A tryptophan near the C-terminus was the most distinctive residue of this site, a broad ring set among leucines, phenylalanines and glutamates. It belonged to the target, a BlaI/MecI/CopY family transcriptional regulator from Oscillospiraceae. The binder was an 87-residue miniprotein with two helices. Every structure and outcome below was computed, so each is a model's prediction of binding and none is a measurement.

Target sequence: MNRLSDSEFTIMQEIWSRSGPVTAGGLVEAFSERRGWKIQTVSTFLTRLVDKGMLTCEKHGGQNLYRVAVSEADYRAGETRDFLREVHGGSVQSFFAALGSPGSLSGAEIEELRRWLDGEGTK

Starting binder: SSSEEEKEEEIEKLEKLIKIAHRILRKLQEELEEYERKLEEAIESEEGDEEEEEELAEIIDYLDEVIISLRAFIFYLLDRLSAVKAQ

A model of the two together, with the target as the first chain:
Amino acid sequence: MNRLSDSEFTIMQEIWSRSGPVTAGGLVEAFSERRGWKIQTVSTFLTRLVDKGMLTCEKHGGQNLYRVAVSEADYRAGETRDFLREVHGGSVQSFFAALGSPGSLSGAEIEELRRWLDGEGTK
Amino acid sequence: SSSEEEKEEEIEKLEKLIKIAHRILRKLQEELEEYERKLEEAIESEEGDEEEEEELAEIIDYLDEVIISLRAFIFYLLDRLSAVKAQ
Repeated sequence: MNRLSDSEFTIMQEIWSRSGPVTAGGLVEAFSERRGWKIQTVSTFLTRLVDKGMLTCEKHGGQNLYRVAVSEADYRAGETRDFLREVHGGSVQSFFAALGSPGSLSGAEIEELRRWLDGEGTK
Repeated sequence: SSSEEEKEEEIEKLEKLIKIAHRILRKLQEELEEYERKLEEAIESEEGDEEEEEELAEIIDYLDEVIISLRAFIFYLLDRLSAVKAQ
């Protein structure tokens, strides 16, 4: 399964919230103030999302129209399955090490998450 | 009954974990955006320090990997919370 970067997921959340197909021009206003993205940047992310199978692309009237290929529900279900596979495969330790790297998190918070996950894995 | 107390305790624990996970996610997203700005500045520099650009891109990839995992964890917690509430 192709994972979505934070920027790619952010764009998909906007697309999933809309009805029907989208264009880069129709999306850019949602991101220009918040992220400073220009239409070329949005177009690049849309191309990546097509390549990852999240969208399909069709030309209409000289512009690209993008349609959802994977629903939000299906995407979330896939991510949940992948996370459970990582937990049961024992590979969550690097995840928790990375959570401690920013320095703003207490060891107690990280340990609470770890204890909860260990309980799920041993059930 | 004991079963209702266990359900309530699990709901409270899940809600607390979801709060913690969202706080961590927001912090990581803020860091990611800062590194993305640094990479953009490095690319636009006329000096063209390729080693700096590569180091910044590696940090960005690392942060994205952690964010991806944390996002999936939050989805899992939300699904668990919904299932417990529906019992």

In the starting model, both binder helices touched that tryptophan, Trp116. The first also ran past the target's Glu109, Glu112 and Leu113, while the second reached from its N-terminal residues to Phe83 and Phe95. Each mutant was built from the best design so far, called the parent, and compared with it. Mutations always refer to the binder.

The mutant E9A/Y76F ranked better than the starting design and became the parent. Position 9, in the first helix, made no lasting target contact before or after. In the second helix, Tyr76 had hydrogen bonded to the target's Glu120 and packed against Thr80, Phe83, Leu84 and Trp116. Phe76 gave up that bond and the Phe83 contact but reached Leu117. A ring without a hydroxyl may have suited this largely nonpolar pocket, although the mutant did not separate the two mutations.

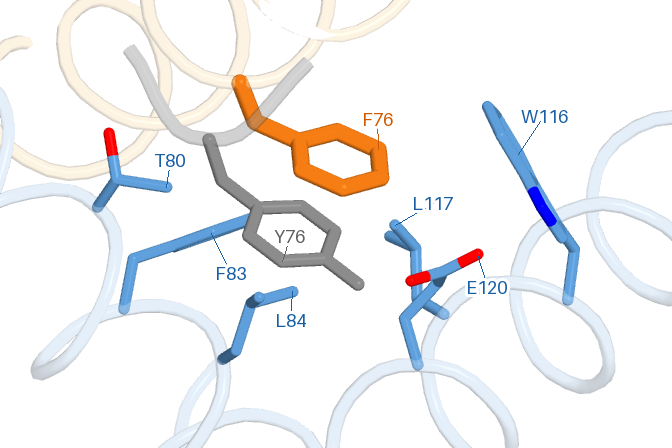
Y76F, with the old side chain in gray, the new one in orange and target residues, including Leu84, Trp116, Leu117 and Glu120, in blue. Throughout, dashed lines are the polar contacts of just the one model drawn; only those that persist from model to model count as bonds in the text.

L14F/Y62H/I67R scored far below the parent, and the model could no longer place the binder reliably. The binder's Leu14 had rested on the target's Trp116, Tyr62 on Ser94 and Ile67 on Asp6. With no trustworthy complex to inspect, the loss could not be assigned to any one change.

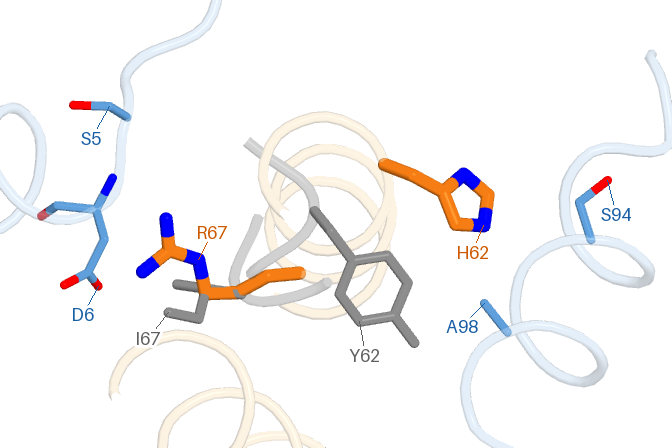
I67R and Y62H near the target's Ser5, Asp6, Ser94 and Ala98.

With L14P/A72D, computed binding fell steeply. Pro14 lost leucine's contact with the target's Trp116, and proline tends to break helices. Asp72 formed a salt bridge with the target's Arg3, but it also put a negative charge against Glu79 and Phe83, where alanine had sat. Either cost could have outweighed the new bridge.

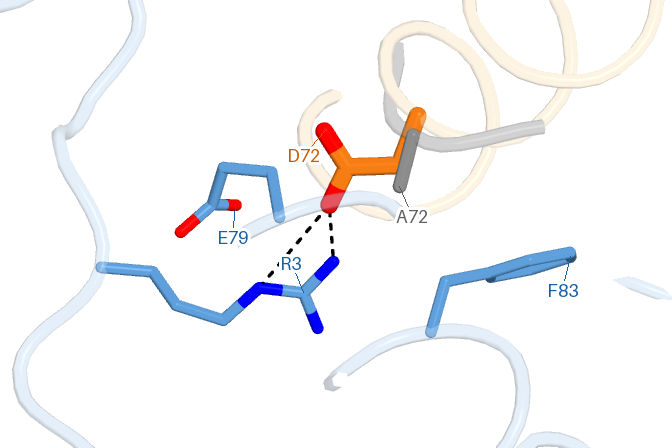
A72D with the target's Arg3, Glu79 and Phe83.

L17I/L77W ranked far worse than the parent. Position 17 moved from the target's Leu105 to Leu113 and Trp116. The binder's Leu77 had packed on Trp116, whereas Trp77 only grazed Leu117. The larger ring perhaps could not fit where leucine had, though the branched isoleucine may also have contributed.

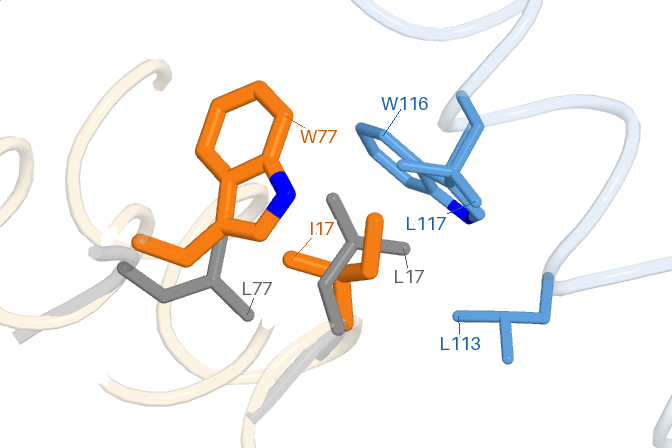
L17I and L77W near the target's Leu113, Trp116 and Leu117, with the old binder laid onto the new pose.

I68A/F76Y scored about level with the parent, which was retained. In the second helix, Ala68 kept isoleucine's packing on the target's Arg3 but lost Leu4 and a backbone hydrogen bond to Arg3. Tyr76 recovered the hydrogen bond to the target's Glu120 and let go of Leu117. Both mutations might have been neutral, or they might have cancelled.

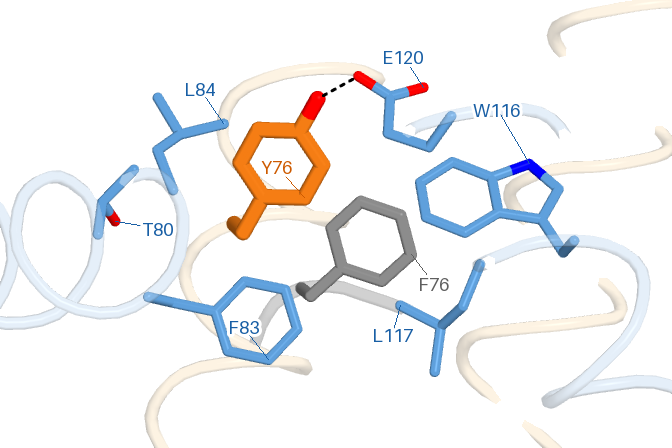
F76Y among the target's Thr80, Phe83, Leu84, Trp116, Leu117 and Glu120.

Computed binding went down sharply for S69I/F73Q, which gave no dependable docked structure. The binder's Ser69 had lain against the target's Phe83 and Phe95, and Phe73 had nestled among those rings, Leu99, Leu113 and Leu117. A polar amide in so oily a pocket was a plausible cause, but isoleucine could also have crowded the site.

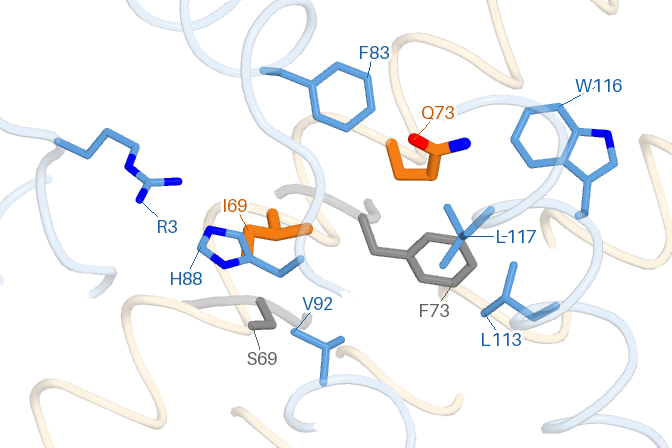
F73Q and S69I near the target's Phe83, Val92, Leu113, Trp116 and Leu117.

Y62G ranked worse than the parent. The binder's Tyr62 had leaned on the target's Ser94, and glycine made no lasting contact. Contacts along the binder's first helix shifted too. Since this mutation came alone, the loss was its own, probably through lost packing or the flexibility that glycine brings to a helix.

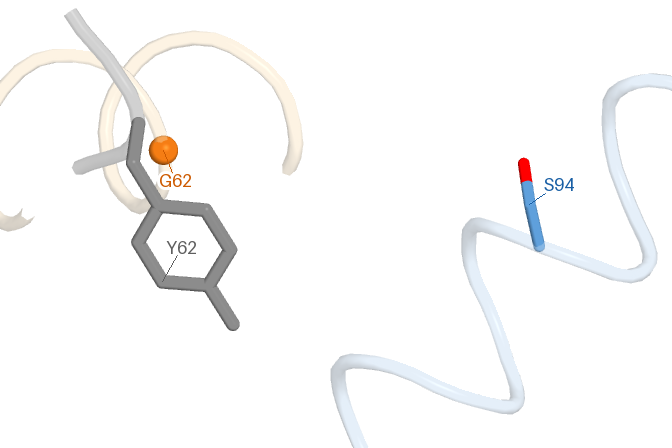
Y62G beside the target's Ser94.

The mutant D64M/I68A/R71K scored far below the parent and had no reliable placement. The binder's Asp64 had hydrogen bonded to the backbone of the target's Asp6. Its Arg71 had bonded to the Leu4 backbone and to Tyr75 while lying on Phe9, and Ile68 had covered Arg3 and Leu4. Methionine could not replace aspartate's bond, and lysine keeps arginine's charge without its flat, multiply bonding tip, so the hold on the target's N-terminus may have weakened at several points.

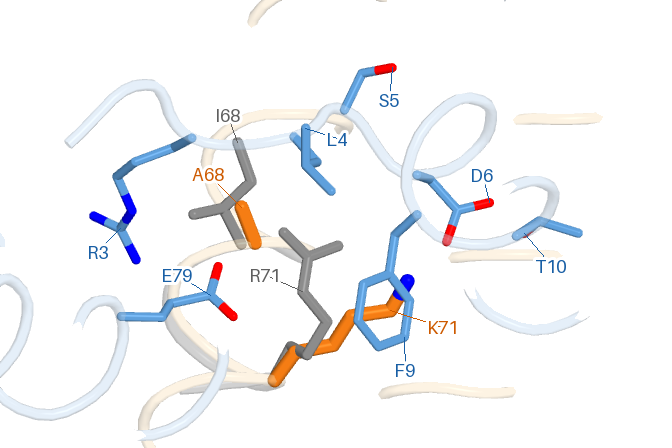
R71K and I68A, laid onto the parent's pose, near the target's Arg3, Leu4, Asp6 and Phe9.

For Q29K/S69N/A72I, computed binding went down. Lys29 replaced a hydrogen bond to the target's Asp6 with a salt bridge. Asn69 added a hydrogen bond to the target's Arg3, and Ile72 added Thr80 to alanine's partners, Glu79 and Phe83. The binder's Phe75 lost the target's Glu79, which hinted at crowding, but the contacts did not otherwise explain the drop.

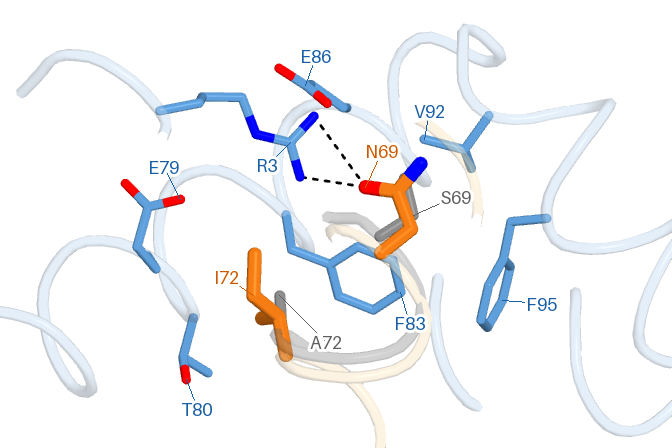
S69N and A72I with the target's Arg3, Glu79, Thr80, Phe83 and Phe95.

Y62S/L70V/R71N ranked far worse, with no credible complex predicted. All three mutations shortened second-helix side chains: Tyr62 had touched the target's Ser94, Leu70 its Phe95 and Leu99, and Arg71 its Leu4, Phe9 and Tyr75. The replacements may simply have fallen short of these partners.

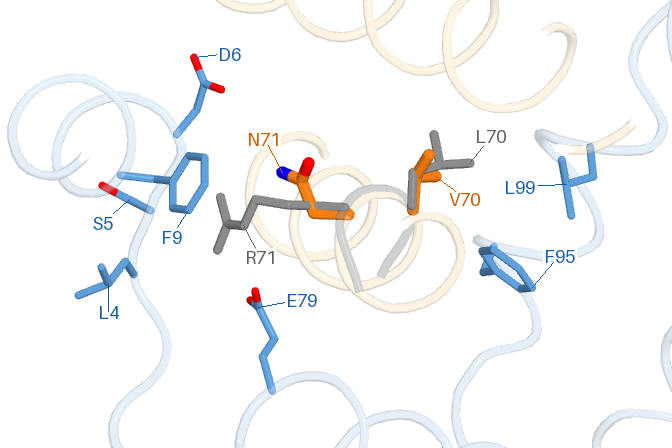
R71N and L70V, laid onto the parent's pose, near the target's Leu4, Phe9, Phe95 and Leu99.

R71Q/L77W/R80K scored far below the parent and could not be docked with confidence. The binder's Arg80 had only brushed the target's Trp116 and Glu120. The likelier suspects were the loss of Arg71 from the target's Phe9 and the bulky replacement of Leu77 beside Trp116, since both positions had changed in earlier poor mutants.

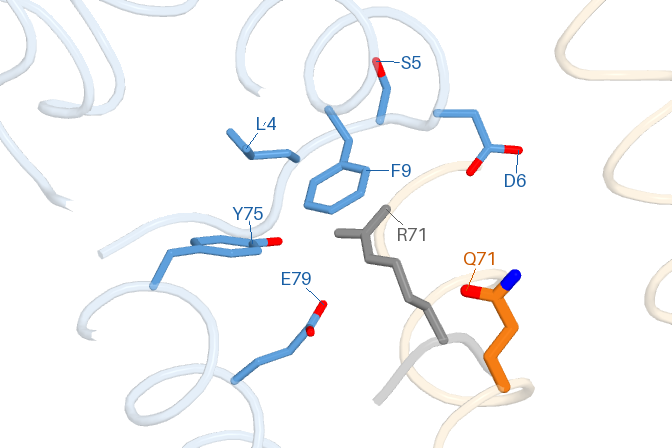
R71Q near the target's Leu4, Asp6, Phe9, Tyr75 and Glu79.

I68A alone ranked better and became the parent. Ala68 still touched the target's Arg3 but gave up Leu4 and the backbone hydrogen bond, and the binder's Arg71 lost its bond to the target's Tyr75. These lost contacts did not explain a gain; alanine's preference for helices, or relief of crowding, might have. The result also suggested that Tyr76 had cancelled this benefit in I68A/F76Y, which favored phenylalanine there.

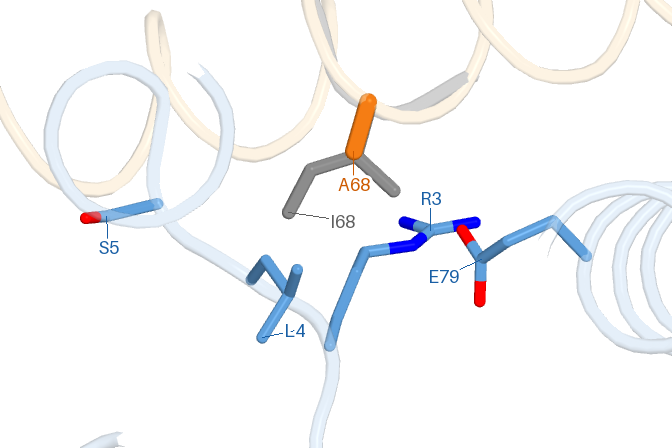
I68A beside the target's Arg3, Leu4, Ser5 and Glu79.

S69I/F76W scored below the new parent. Ile69 left the target's Phe83 for Arg3 and Val92, keeping Phe95. Trp76 gained the target's Phe83 but, like tyrosine, missed Leu117, and the binder's Phe73 slipped off Phe95. The two larger side chains may have pushed the second helix out of its best seat.

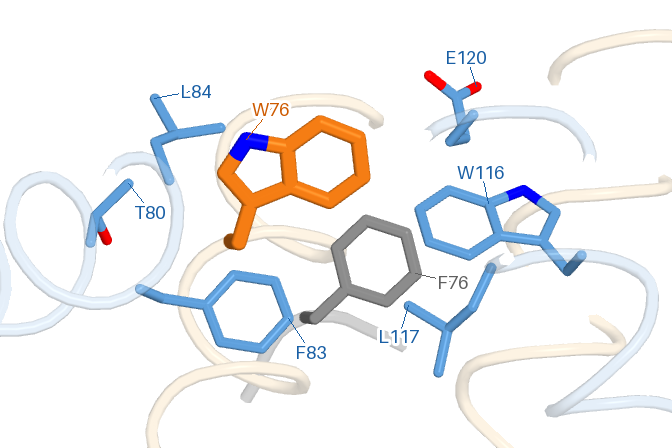
F76W among the target's Thr80, Phe83, Leu84, Trp116, Leu117 and Glu120.

Computed binding went up with K16R/E33R/L78E, which became the parent. In the first helix, position 16 switched its salt bridge from the target's Glu109 to Glu112. Arg33 paired with the target's Asp6, although it now lay near the like-charged Arg35, glutamate's former partner. In the second helix, Leu78 had scarcely reached the target's Arg76, whereas Glu78 formed a salt bridge with it. Better charge pairing was a reasonable inference, but no single mutation could take the credit.

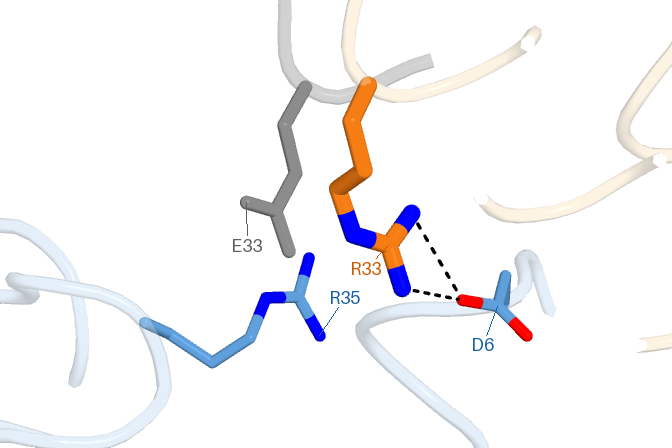
E33R with the target's Asp6 and Arg35.

Y62I/R71V ranked far worse than that parent. The binder's Tyr62 had by then only skimmed the target's Ala98, and isoleucine had no steady partner. Val71 still touched the target's Phe9, as arginine had. The contacts said little about so large a fall, though both new residues branch at the beta carbon, which helices tolerate less well, and valine removed a charge.

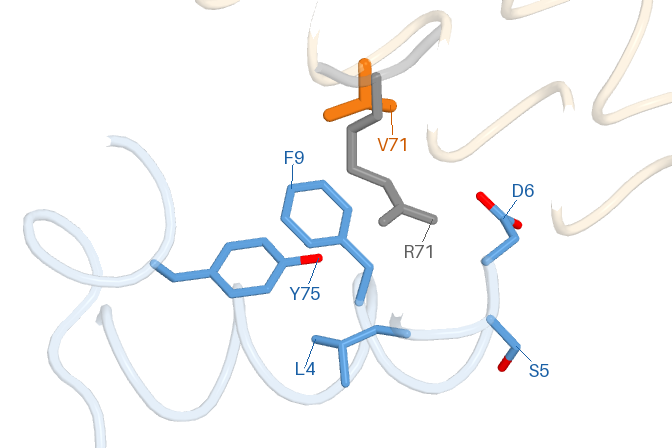
R71V near the target's Leu4, Asp6, Phe9 and Tyr75.

L28D/E78D left computed binding essentially unchanged, and the parent stayed. In the first helix, Asp28 lost leucine's packing on the target's Pro102 and only brushed Ala98. Asp78 preserved the salt bridge to the target's Arg76. Either acid apparently served at position 78, and the Pro102 contact seemed dispensable.

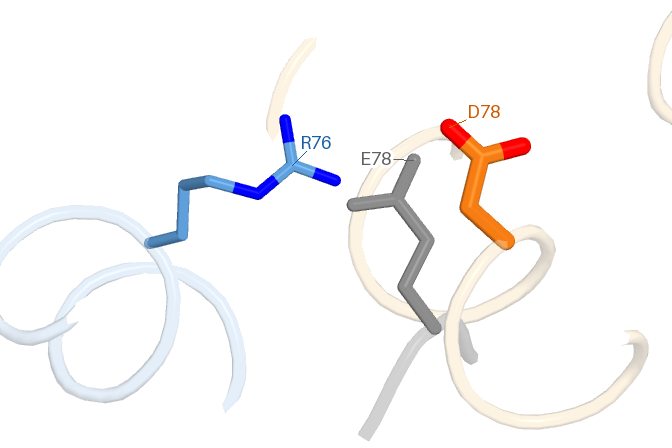
E78D beside the target's Arg76.

R33Q/D79Q scored far below the parent. Gln33 still lay against the target's Arg35 but lost the salt bridge to Asp6, and Gln79 lost aspartate's bridge to the target's Arg76. The binder's Phe75 also came away from the target's Phe9, Tyr75 and Glu79. The charge pairs may have held that ring in place, although their separate shares were unknown.

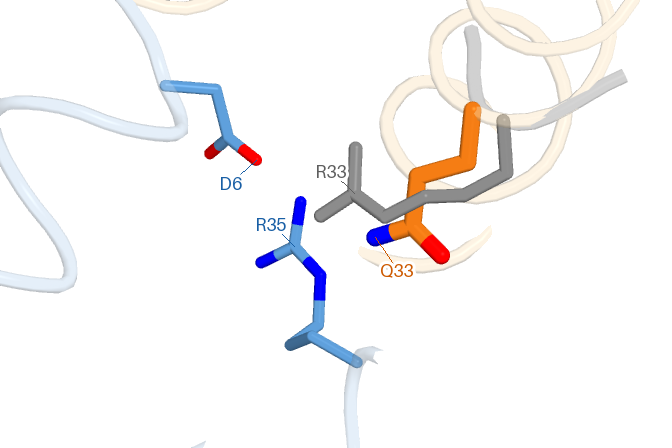
R33Q with the target's Asp6 and Arg35.

K27A/F73L/F75V lowered computed binding. Position 27 moved from the target's Leu105 to Pro102. Leu73 stayed in the hydrophobic pocket but no longer reached the target's Phe95 or Leu117, and Val75 lost the target's Phe9 and Tyr75. Smaller nonpolar side chains seemed to fill these spaces less well than the rings had.

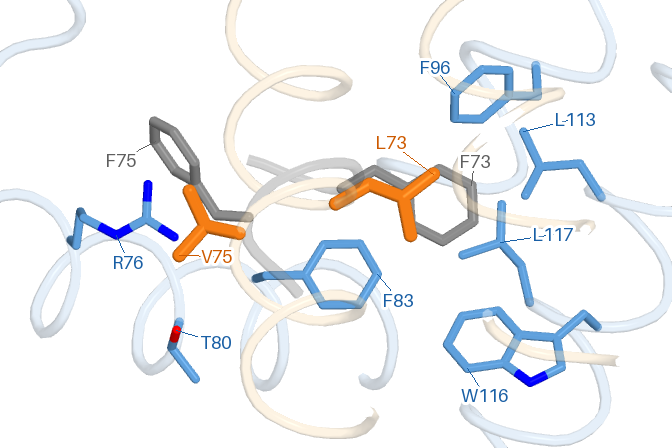
F73L and F75V near the target's Arg76, Phe83, Phe96, Leu113, Trp116 and Leu117.

R23H/L32R/V66S ranked worse than the parent. His23 lost arginine's salt bridge to the target's Glu109, and Ser66 lost valine's packing on Ala98. Arg32 still touched the target's Asp6 but brought positive charge near Arg35, while the binder's Arg33 lost its hold on both. Any of these changes could have contributed.

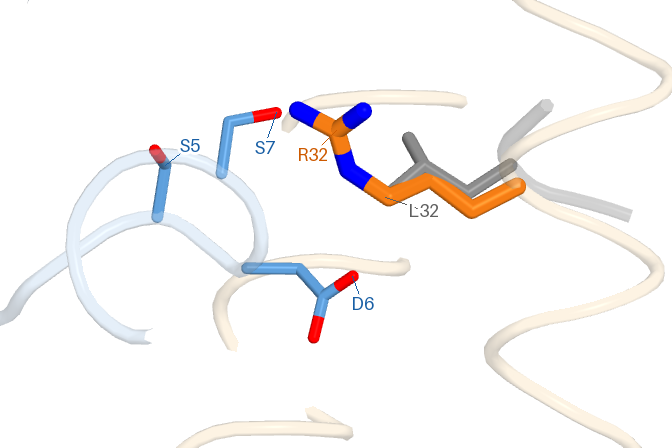
L32R beside the target's Ser5, Asp6 and Ser7.

The best design overall carried E9A/K16R/E33R/I68A/Y76F/L78E. It ranked far better than the start, and its interface was predicted with confidence.

Final binder: SSSEEEKEAEIEKLERLIKIAHRILRKLQEELREYERKLEEAIESEEGDEEEEEELAEIIDYLDEVIASLRAFIFFLEDRLSAVKAQ

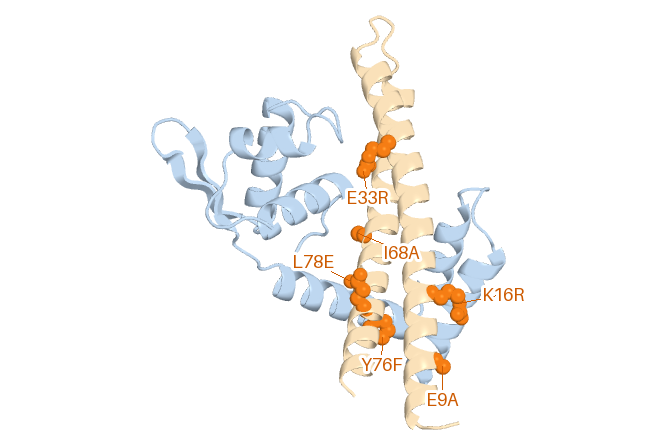
The final complex, with the target in pale blue, the binder in pale orange and side chains that differ from the start as orange spheres.

Taken together, the predictions favored a nonpolar core on the binder's second helix. Phe73 filled the pocket lined by the target's Phe83, Phe95, Phe96, Leu113 and Leu117, Phe76 lay against Leu84, Trp116 and Leu117, and Phe75 covered Phe9. The binder's leucines at 14, 17 and 77 surrounded the target's Trp116. Small residues were favored at binder positions 68, 69 and 72, along with tyrosine at 62 and arginine at 71, whose every replacement came in a far worse mutant.

Around that core, the predictions favored matched charges: binder arginines at 16, 23 and 33 facing the target's Glu112, Glu109 and Asp6, and binder acids at 78 and 79 facing its Arg76. They argued against proline or glycine at the helical positions tried, polar or smaller replacements for the core rings, tryptophan at 76 or 77, and removal of the charge pairs. Only I68A and Y62G were tested alone, so the other preferences were inferred from mutations made in combination.